# Interface mutations in a nanobody designed against a Mesorhizobium HicB-like antitoxin

The target is the HicB-like antitoxin of toxin-antitoxin system domain-containing protein from Mesorhizobium.

Target sequence: MKNYFALVDKDPDSAFGIRFPDIPGCFSAAGAAEDIVPNAIEALRLWAEDMLVPEPSVRKTIVALPDIRNALANGAQLVSVPLTGGK

Starting nanobody (VHH), numbered sequentially along the chain: ELQLVESGGGLVQAGGSLTVSCAASGDTLSNYFVGWSRQAPGKERELVAEIQLGDTILYADTVKGRFTISRDNAKNTLYLQMNSLKPEDTAMYYCAALDKKNLVRGRRHWGQGTQVTVSG

Co-folded model of the target and the binder:
Amino acid sequence: MKNYFALVDKDPDSAFGIRFPDIPGCFSAAGAAEDIVPNAIEALRLWAEDMLVPEPSVRKTIVALPDIRNALANGAQLVSVPLTGGK
Amino acid sequence: ELQLVESGGGLVQAGGSLTVSCAASGDTLSNYFVGWSRQAPGKERELVAEIQLGDTILYADTVKGRFTISRDNAKNTLYLQMNSLKPEDTAMYYCAALDKKNLVRGRRHWGQGTQVTVSG
């Protein structure tokens, strides 16, 4: 089972934004914090049905990316998201 | 319901150029994140270019500097200009659209594809 990091952010008065640094074009959103991981799992699963999924990067590689470092400094979070759907 | 029809594919010599188009009907493309993907024989479909949130444009590394995505909202049409074509660019090219208001559980809408063949 492969796990991908998702970057989660939230501006005031908006939903949580969810994107995958390793998978440009794969993103999701959540209205409540408890929906972040379920929604990220579903977005990744749907991507994998139709599209090539790149190999996941380790955390060290992800946090070294300049846009990711900046997002984390401004309150964004990384969560680990499993690629499900077992095919 | 959104419908996507690609056109403009064909046979082209290596080093040549080609533009493929995606005409949308049934809804307006501005309501969608839109892009191009391609599938070569025996391979999985891969993202080529996409117009993302905040109008940020993403290109696959294999096409950066050679391909340009653009959208004409008045014509409800998405374009992919392909320059410096290589045999490795040979694939079925698909237009895709994801409803901006259904990111969590929405599936991409796909066209039927247009074949691009680069002989070299």

All structures and binding effects described here are computed predictions rather than experimental measurements.

## CDR1 and CDR3

Predicted binding by the variant with glycine in place of binder Leu98 trails that of the starting design, which serves as the baseline. This CDR3 leucine only grazes target Phe27, yet without it the complex cannot be modelled reliably. So slight a contact hardly explains the loss, and the flexibility of glycine may instead unsettle the base of the loop. Leu98 is kept.

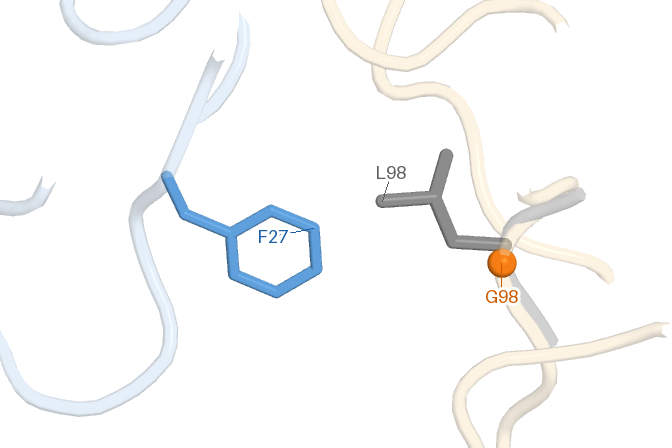
Glycine in place of binder Leu98 near target Phe27, with the old residue in gray, the new one in orange and the target in blue. Here and below, any dashes link polar atoms that lie close in one sampled model; the text follows the consensus of the predictions, so the two can differ.

With arginine in place of Phe33, phenylalanine in place of Arg105 and tyrosine in place of Arg107 in the binder, the modelled complex appears far less stable than the baseline. Originally, Phe33 rests against target Phe27 and Arg105 skims target Leu46, while Arg107 lies on that leucine and forms a salt bridge with target Glu49. The variant has no dependable binding geometry. A charge beside an aromatic ring and a missing ion pair could both contribute, but their effects cannot be separated. None of the mutations is retained.

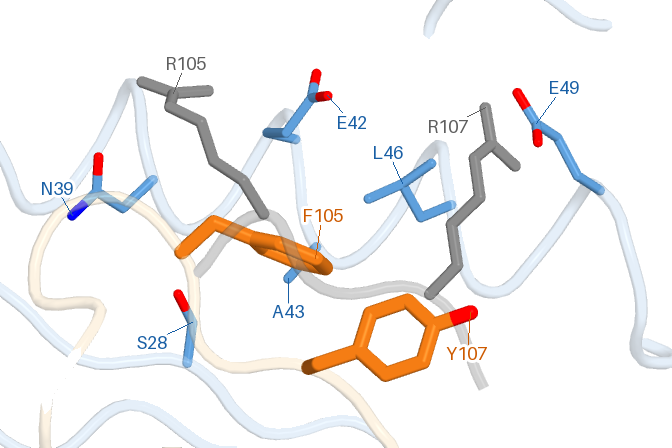
Phenylalanine in place of binder Arg105 and tyrosine in place of Arg107, with target residues including Asn39, Glu42, Leu46 and Glu49.

The nanobody with leucine in place of Val104, isoleucine in place of Gly106 and isoleucine in place of Arg108 looks like a large step backward in the prediction. In the baseline, Val104 contacts target Asn39, Gly106 brushes target Leu46, and Arg108 lies against target Trp47 while hydrogen bonding to the backbone of target Gly25. The mutant cannot be placed with confidence. Added bulk may crowd CDR3, and an isoleucine side chain cannot donate a hydrogen bond, but no single cause is isolated. The baseline stands.

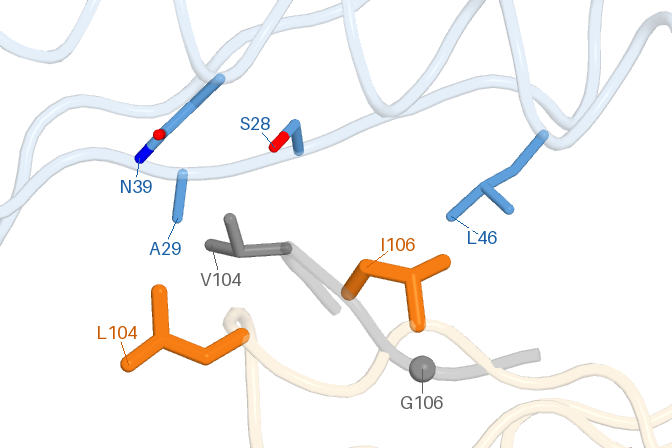
Leucine in place of binder Val104 and isoleucine in place of Gly106, superimposed on the earlier design's pose beside target Ser28, Ala29, Asn39 and Leu46.

Computed binding with proline in place of binder Leu103 falls short of the baseline. The leucine makes a nonpolar contact with target Phe27, whereas the proline variant yields no trustworthy arrangement. Proline has less reach, restricts the backbone and lacks an amide hydrogen, any of which might disturb this part of CDR3. Leucine stays.

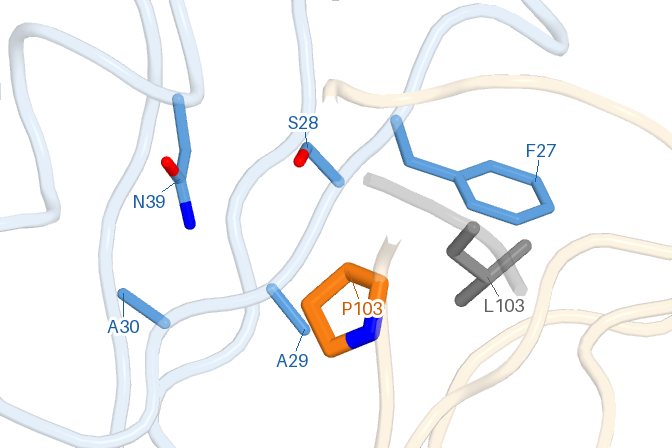
Proline in place of binder Leu103, with target Phe27, Ser28, Ala29, Ala30 and Asn39.

Carrying aspartate in place of binder Phe33, the complex is predicted to be much less stable than the baseline. The mutation removes the CDR1 ring that meets target Phe27, and the orientation of the nanobody becomes uncertain. A carboxylate is costly to remove from water and gains little from a phenyl ring, which suggests that this position prefers a nonpolar side chain. Aspartate is not adopted.

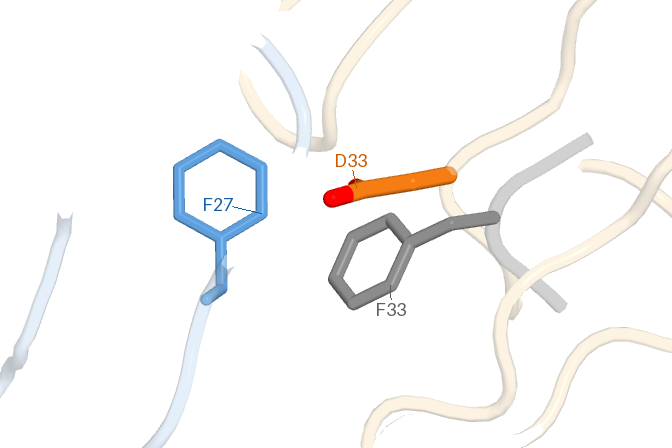
Aspartate in place of binder Phe33, beside target Phe27.

## CDR3 between the target's strand and helix

The mutant with alanine in place of binder Val104 looks like an improvement in predicted binding. Valine leans on target Asn39, whereas alanine makes a backbone hydrogen bond to Ser28 in the target's strand. Binder Gln52 now reaches target Phe27, and binder Arg105 hydrogen bonds to target Asn39 and contacts target Glu42, although binder Arg107 leaves target Leu46. The smaller side chain plausibly lets the loop settle more comfortably. This variant becomes the baseline.

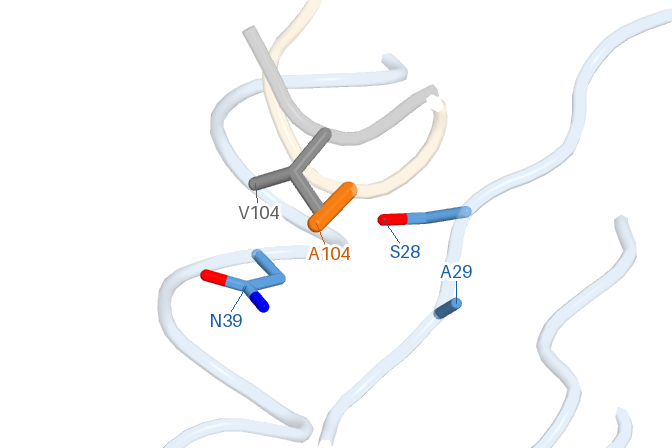
Alanine in place of binder Val104, with target Ser28, Ala29 and Asn39.

Modelled binding with glutamine in place of binder Arg107 lags far behind the baseline. Arginine pairs with target Glu49 despite the nearby positive charge of target Arg45, while glutamine holds no steady contact. Binder Arg105 also loses target Asn39 and Glu42, and binder Trp110 loses its hydrogen bond to target Asp50. The salt bridge seems to outweigh the repulsion and may steady neighbouring contacts along the helix. Arg107 is retained.

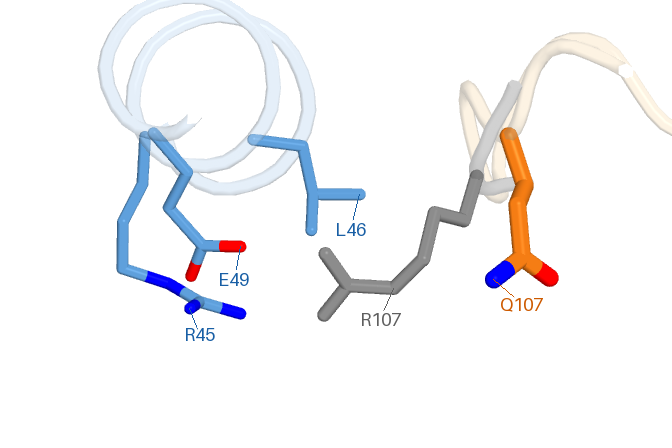
Glutamine in place of binder Arg107, with target Arg45, Leu46 and Glu49.

## The loops facing target Pro24, Phe27 and Glu42

With methionine in place of Phe33, tryptophan in place of Leu58 and leucine in place of Arg105 in the binder, the computed complex appears more stable than the baseline. Met33 engages target Phe27, which Phe33 no longer touches steadily in the Ala104 background. Trp58 takes over the contact with target Pro24, and Leu105 stays against target Glu42 without the hydrogen bond to target Asn39.

Elsewhere, binder Gln52 gains a hydrogen bond to the backbone of target Pro24, binder Glu46 meets target Leu52, and binder Arg107 returns to target Leu46, while binder Trp110 parts from target Asp50. Better nonpolar packing may underlie the gain, though no one mutation can be credited. All three enter the baseline.

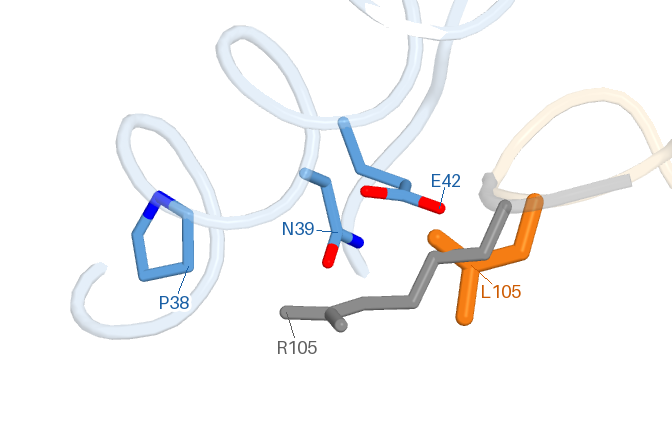
Leucine in place of binder Arg105, with target Pro38, Asn39 and Glu42.

## CDR3 positions 103, 104 and 107

The mutant with glutamine in place of binder Leu103 is predicted to be a step backward. Both side chains lie against target Ser28, but the backbone hydrogen bond from binder Ala104 to that serine disappears as binder Leu98 gains contact with target Phe27. Together with the proline result, this suggests that the nonpolar bulk of leucine helps to seat the loop. Leu103 remains.

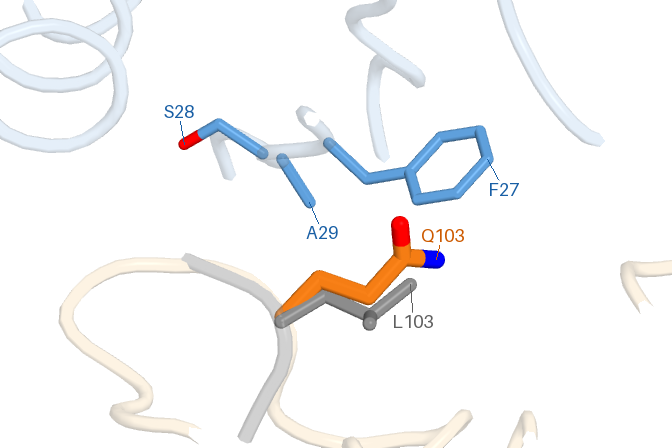
Glutamine in place of binder Leu103, with target Phe27, Ser28 and Ala29.

Binding with valine in place of binder Ala104, a return to the starting residue, is expected to trail that of the baseline. Either residue touches target Ala29, but valine lacks the backbone hydrogen bond to target Ser28. Alanine is thus favored in two backgrounds, perhaps because a side chain that branches next to the backbone fits poorly so near the strand. Alanine is kept.

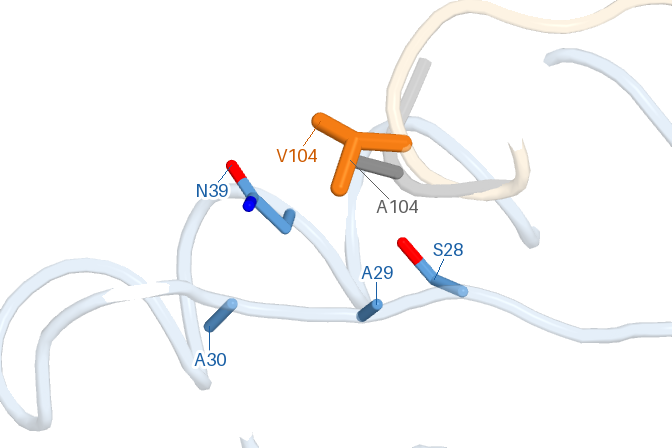
Valine in place of binder Ala104, with target Ser28, Ala29, Ala30 and Asn39.

Carrying threonine in place of binder Arg107, the modelled complex appears less stable than the baseline. The salt bridge to target Glu49 is gone, and contact with target Leu46 becomes marginal. Binder Ala104 also loses its bond to target Ser28, while binder Leu98 picks up target Phe27. As with glutamine, relief from the like charge of target Arg45 apparently cannot repay the loss of a long, positive side chain. The baseline is unchanged.

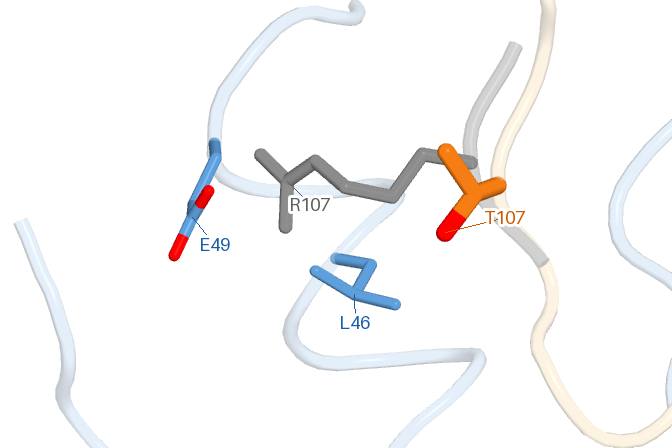
Threonine in place of binder Arg107, with target Leu46 and Glu49.

## CDR2 and the target loop at Pro24

The mutant with valine in place of binder Trp58 looks like a major setback for predicted binding. Both residues contact target Pro24, so the pattern of contacts does not explain the difference. Aromatic rings often stack favorably on proline, and the broad indole probably covers it more fully than valine can. Trp58 is retained.

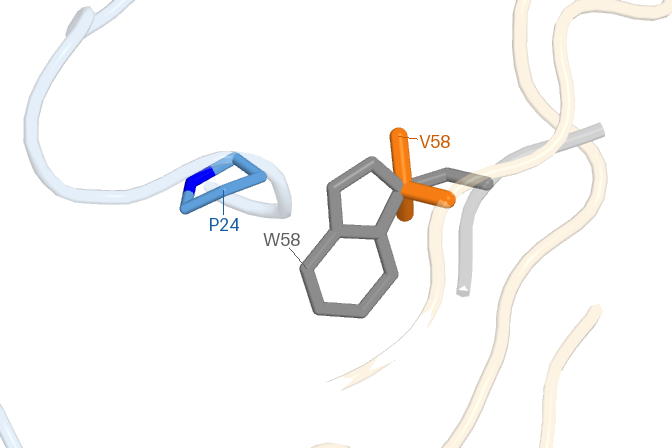
Valine in place of binder Trp58, beside target Pro24.

Computed binding with tyrosine in place of binder Gln52 falls far below that of the baseline. Tyrosine preserves the hydrogen bond to the backbone of target Pro24 and the contact with target Phe27, and adds packing against the proline. Binder Leu98 also gains target Phe27, but binder Ala104 loses its bond to target Ser28 and binder Arg107 loses target Leu46. The larger ring may fit locally at the expense of CDR3, although these changes do not fully account for so large a drop. Glutamine stays.

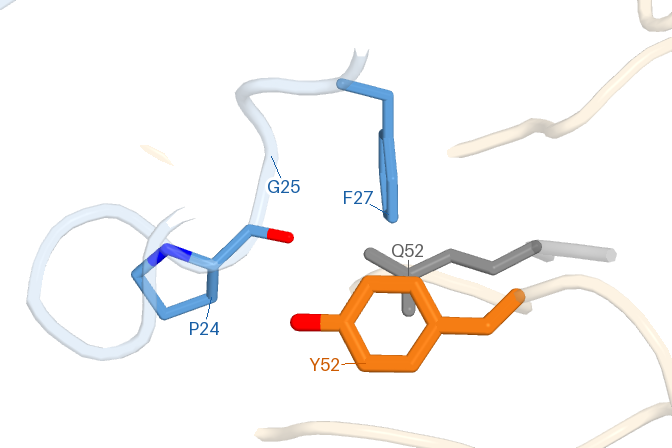
Tyrosine in place of binder Gln52, with target Pro24, Gly25 and Phe27.

## Contacts around target Gly25, Phe27 and Glu42

With glycine in place of Glu50, valine in place of Leu105 and glycine in place of Arg108 in the binder, the predicted complex appears far less stable than the baseline. Beforehand, Glu50 lightly touches target Gly25 and Phe27, Leu105 rests on target Glu42, and Arg108 hydrogen bonds to the backbone of target Gly25. No reliable placement emerges for the variant. Loss of that bond and the flexibility of two new glycines are plausible but inseparable causes. The set is discarded.

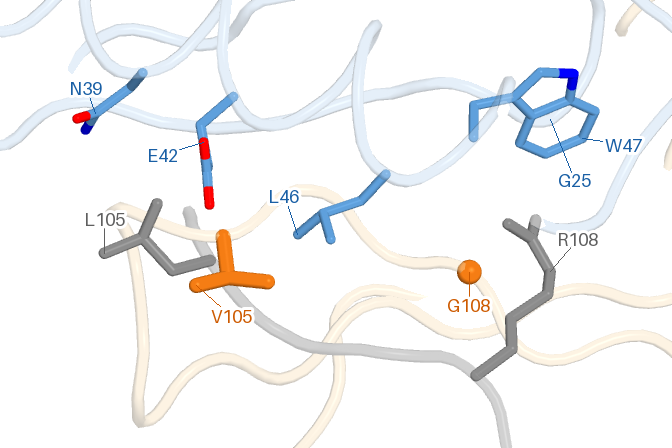
Valine in place of binder Leu105 and glycine in place of Arg108, with target Gly25, Asn39, Glu42, Leu46 and Trp47.

The mutant with isoleucine in place of binder Leu105 looks essentially neutral in the prediction. Contact with target Glu42 gives way to a glancing approach to target Leu46, which binder Arg107 no longer engages. The bond between binder Ala104 and target Ser28 is lost too, suggesting that none of these contacts is decisive alone. The baseline keeps leucine.

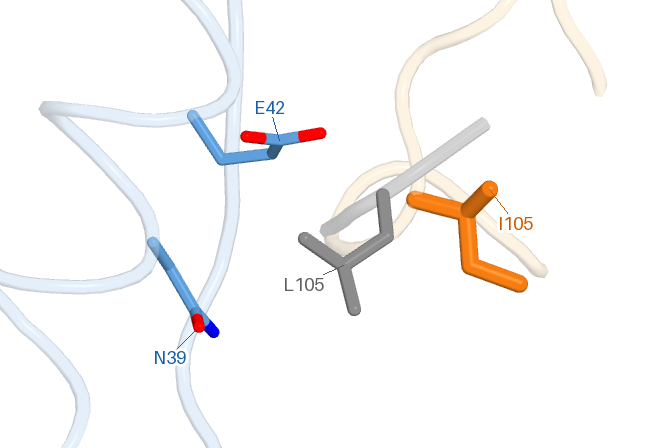
Isoleucine in place of binder Leu105, with target Asn39 and Glu42.

Predicted binding with histidine in place of binder Leu105 surpasses that of the baseline. Histidine maintains the packing against target Glu42 and adds a hydrogen bond to it. Binder Trp110 recovers its hydrogen bond to target Asp50, while binder Ala104 gives up its bond to target Ser28. A compact ring that can both pack and donate a hydrogen bond probably suits glutamate better than an aliphatic group does. His105 is carried into the baseline.

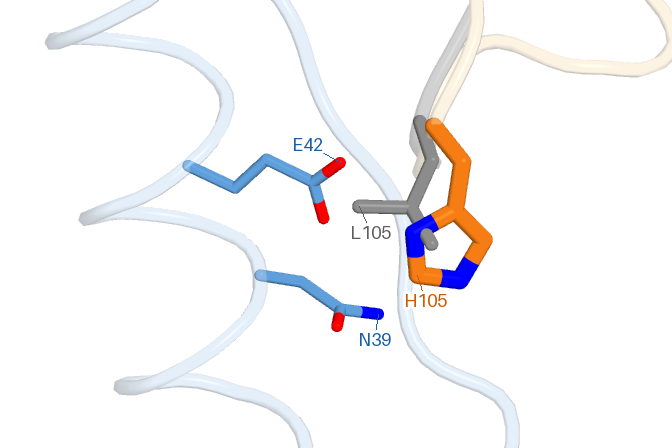
Histidine in place of binder Leu105, with target Asn39 and Glu42.

With lysine in place of Glu50, tryptophan in place of Gln52 and leucine in place of Arg108 in the binder, the modelled complex appears much less stable than the baseline. In the baseline, Glu50 sits at the edge of target Gly25 and Phe27, Gln52 contacts that same phenylalanine, and Arg108 engages target Trp47 and the backbone of target Gly25. The variant's position is too uncertain to assign contacts. Charge reversal, added bulk and a lost hydrogen bond donor could each be responsible, and none of the mutations is kept.

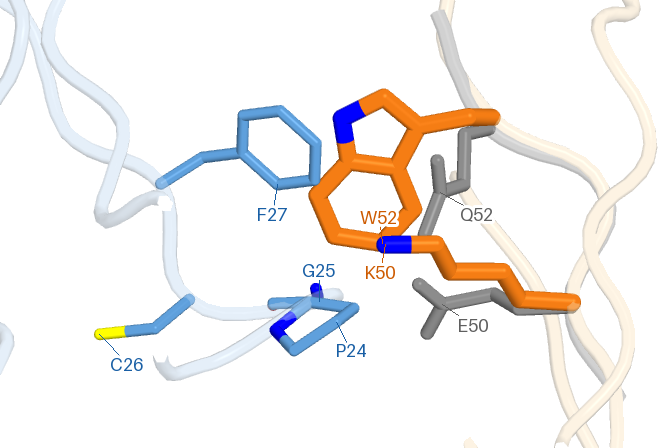
Tryptophan in place of binder Gln52 and lysine in place of Glu50, superimposed on the earlier design's pose beside target Pro24, Gly25, Cys26 and Phe27.

The mutant with valine in place of binder Met33 looks about equal to the baseline in computed binding. Methionine lies against target Phe27, which the shorter valine scarcely reaches. Set beside the aspartate result, this suggests that nonpolar character matters more here than close packing. Methionine is retained.

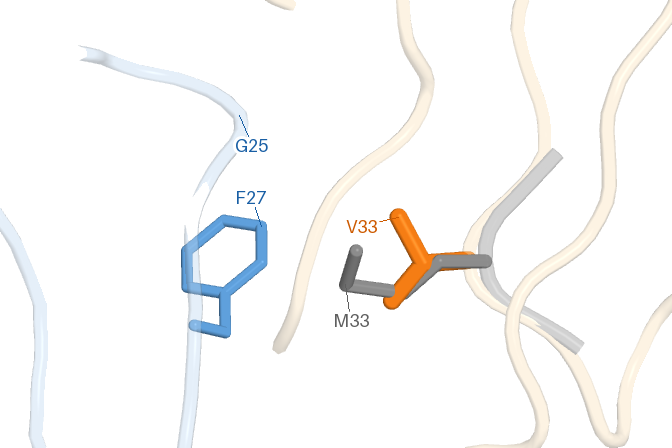
Valine in place of binder Met33, with target Gly25 and Phe27.

## The whole interface

The best design overall carries methionine in place of Phe33, tryptophan in place of Leu58, alanine in place of Val104 and histidine in place of Arg105. It is predicted to bind far better than the starting nanobody, and its interface is modelled with confidence.

Final sequence: ELQLVESGGGLVQAGGSLTVSCAASGDTLSNYMVGWSRQAPGKERELVAEIQLGDTIWYADTVKGRFTISRDNAKNTLYLQMNSLKPEDTAMYYCAALDKKNLAHGRRHWGQGTQVTVSG

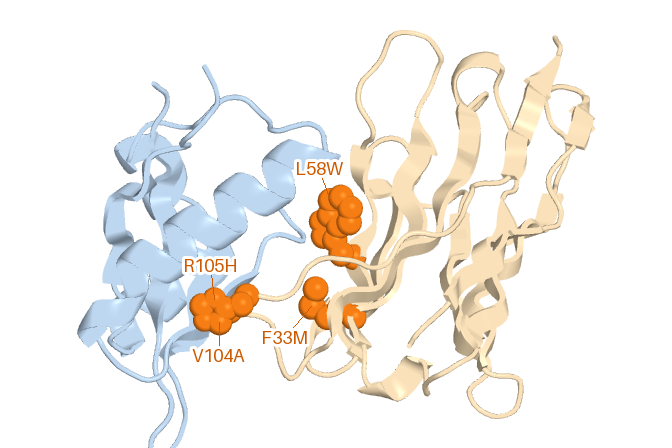
The final complex, with the target in pale blue, the binder in pale orange and side chains that differ from the start as orange spheres.

The framework supplies part of this interface, although no variant tests its preferences. Binder Ser37, Arg45, Leu47 and Trp110 gather around target Met51, and binder Glu44 and Glu46 contact target Leu52. Binder Arg45 also hydrogen bonds to the backbone of target Asp50 and Leu52, and binder Trp110 to target Asp50.

In the binder's CDR3, the predictions favor leucine at 103 and a small residue at 104 beside the target's strand, histidine at 105 to pack and hydrogen bond with target Glu42, and a long, positive side chain at 107 to pair with target Glu49. Binder Arg108, which meets target Gly25 and Trp47, seems worth preserving, though it is replaced only alongside other mutations. In the other loops, they favor a nonpolar residue at 33 near target Phe27, a broad aromatic ring at 58 against target Pro24, and glutamine over tyrosine at 52.

The predictions disfavor a negative charge at binder position 33, a small side chain at 58, glycine at 98, proline or glutamine at 103, valine at 104 and shorter, neutral residues at 107.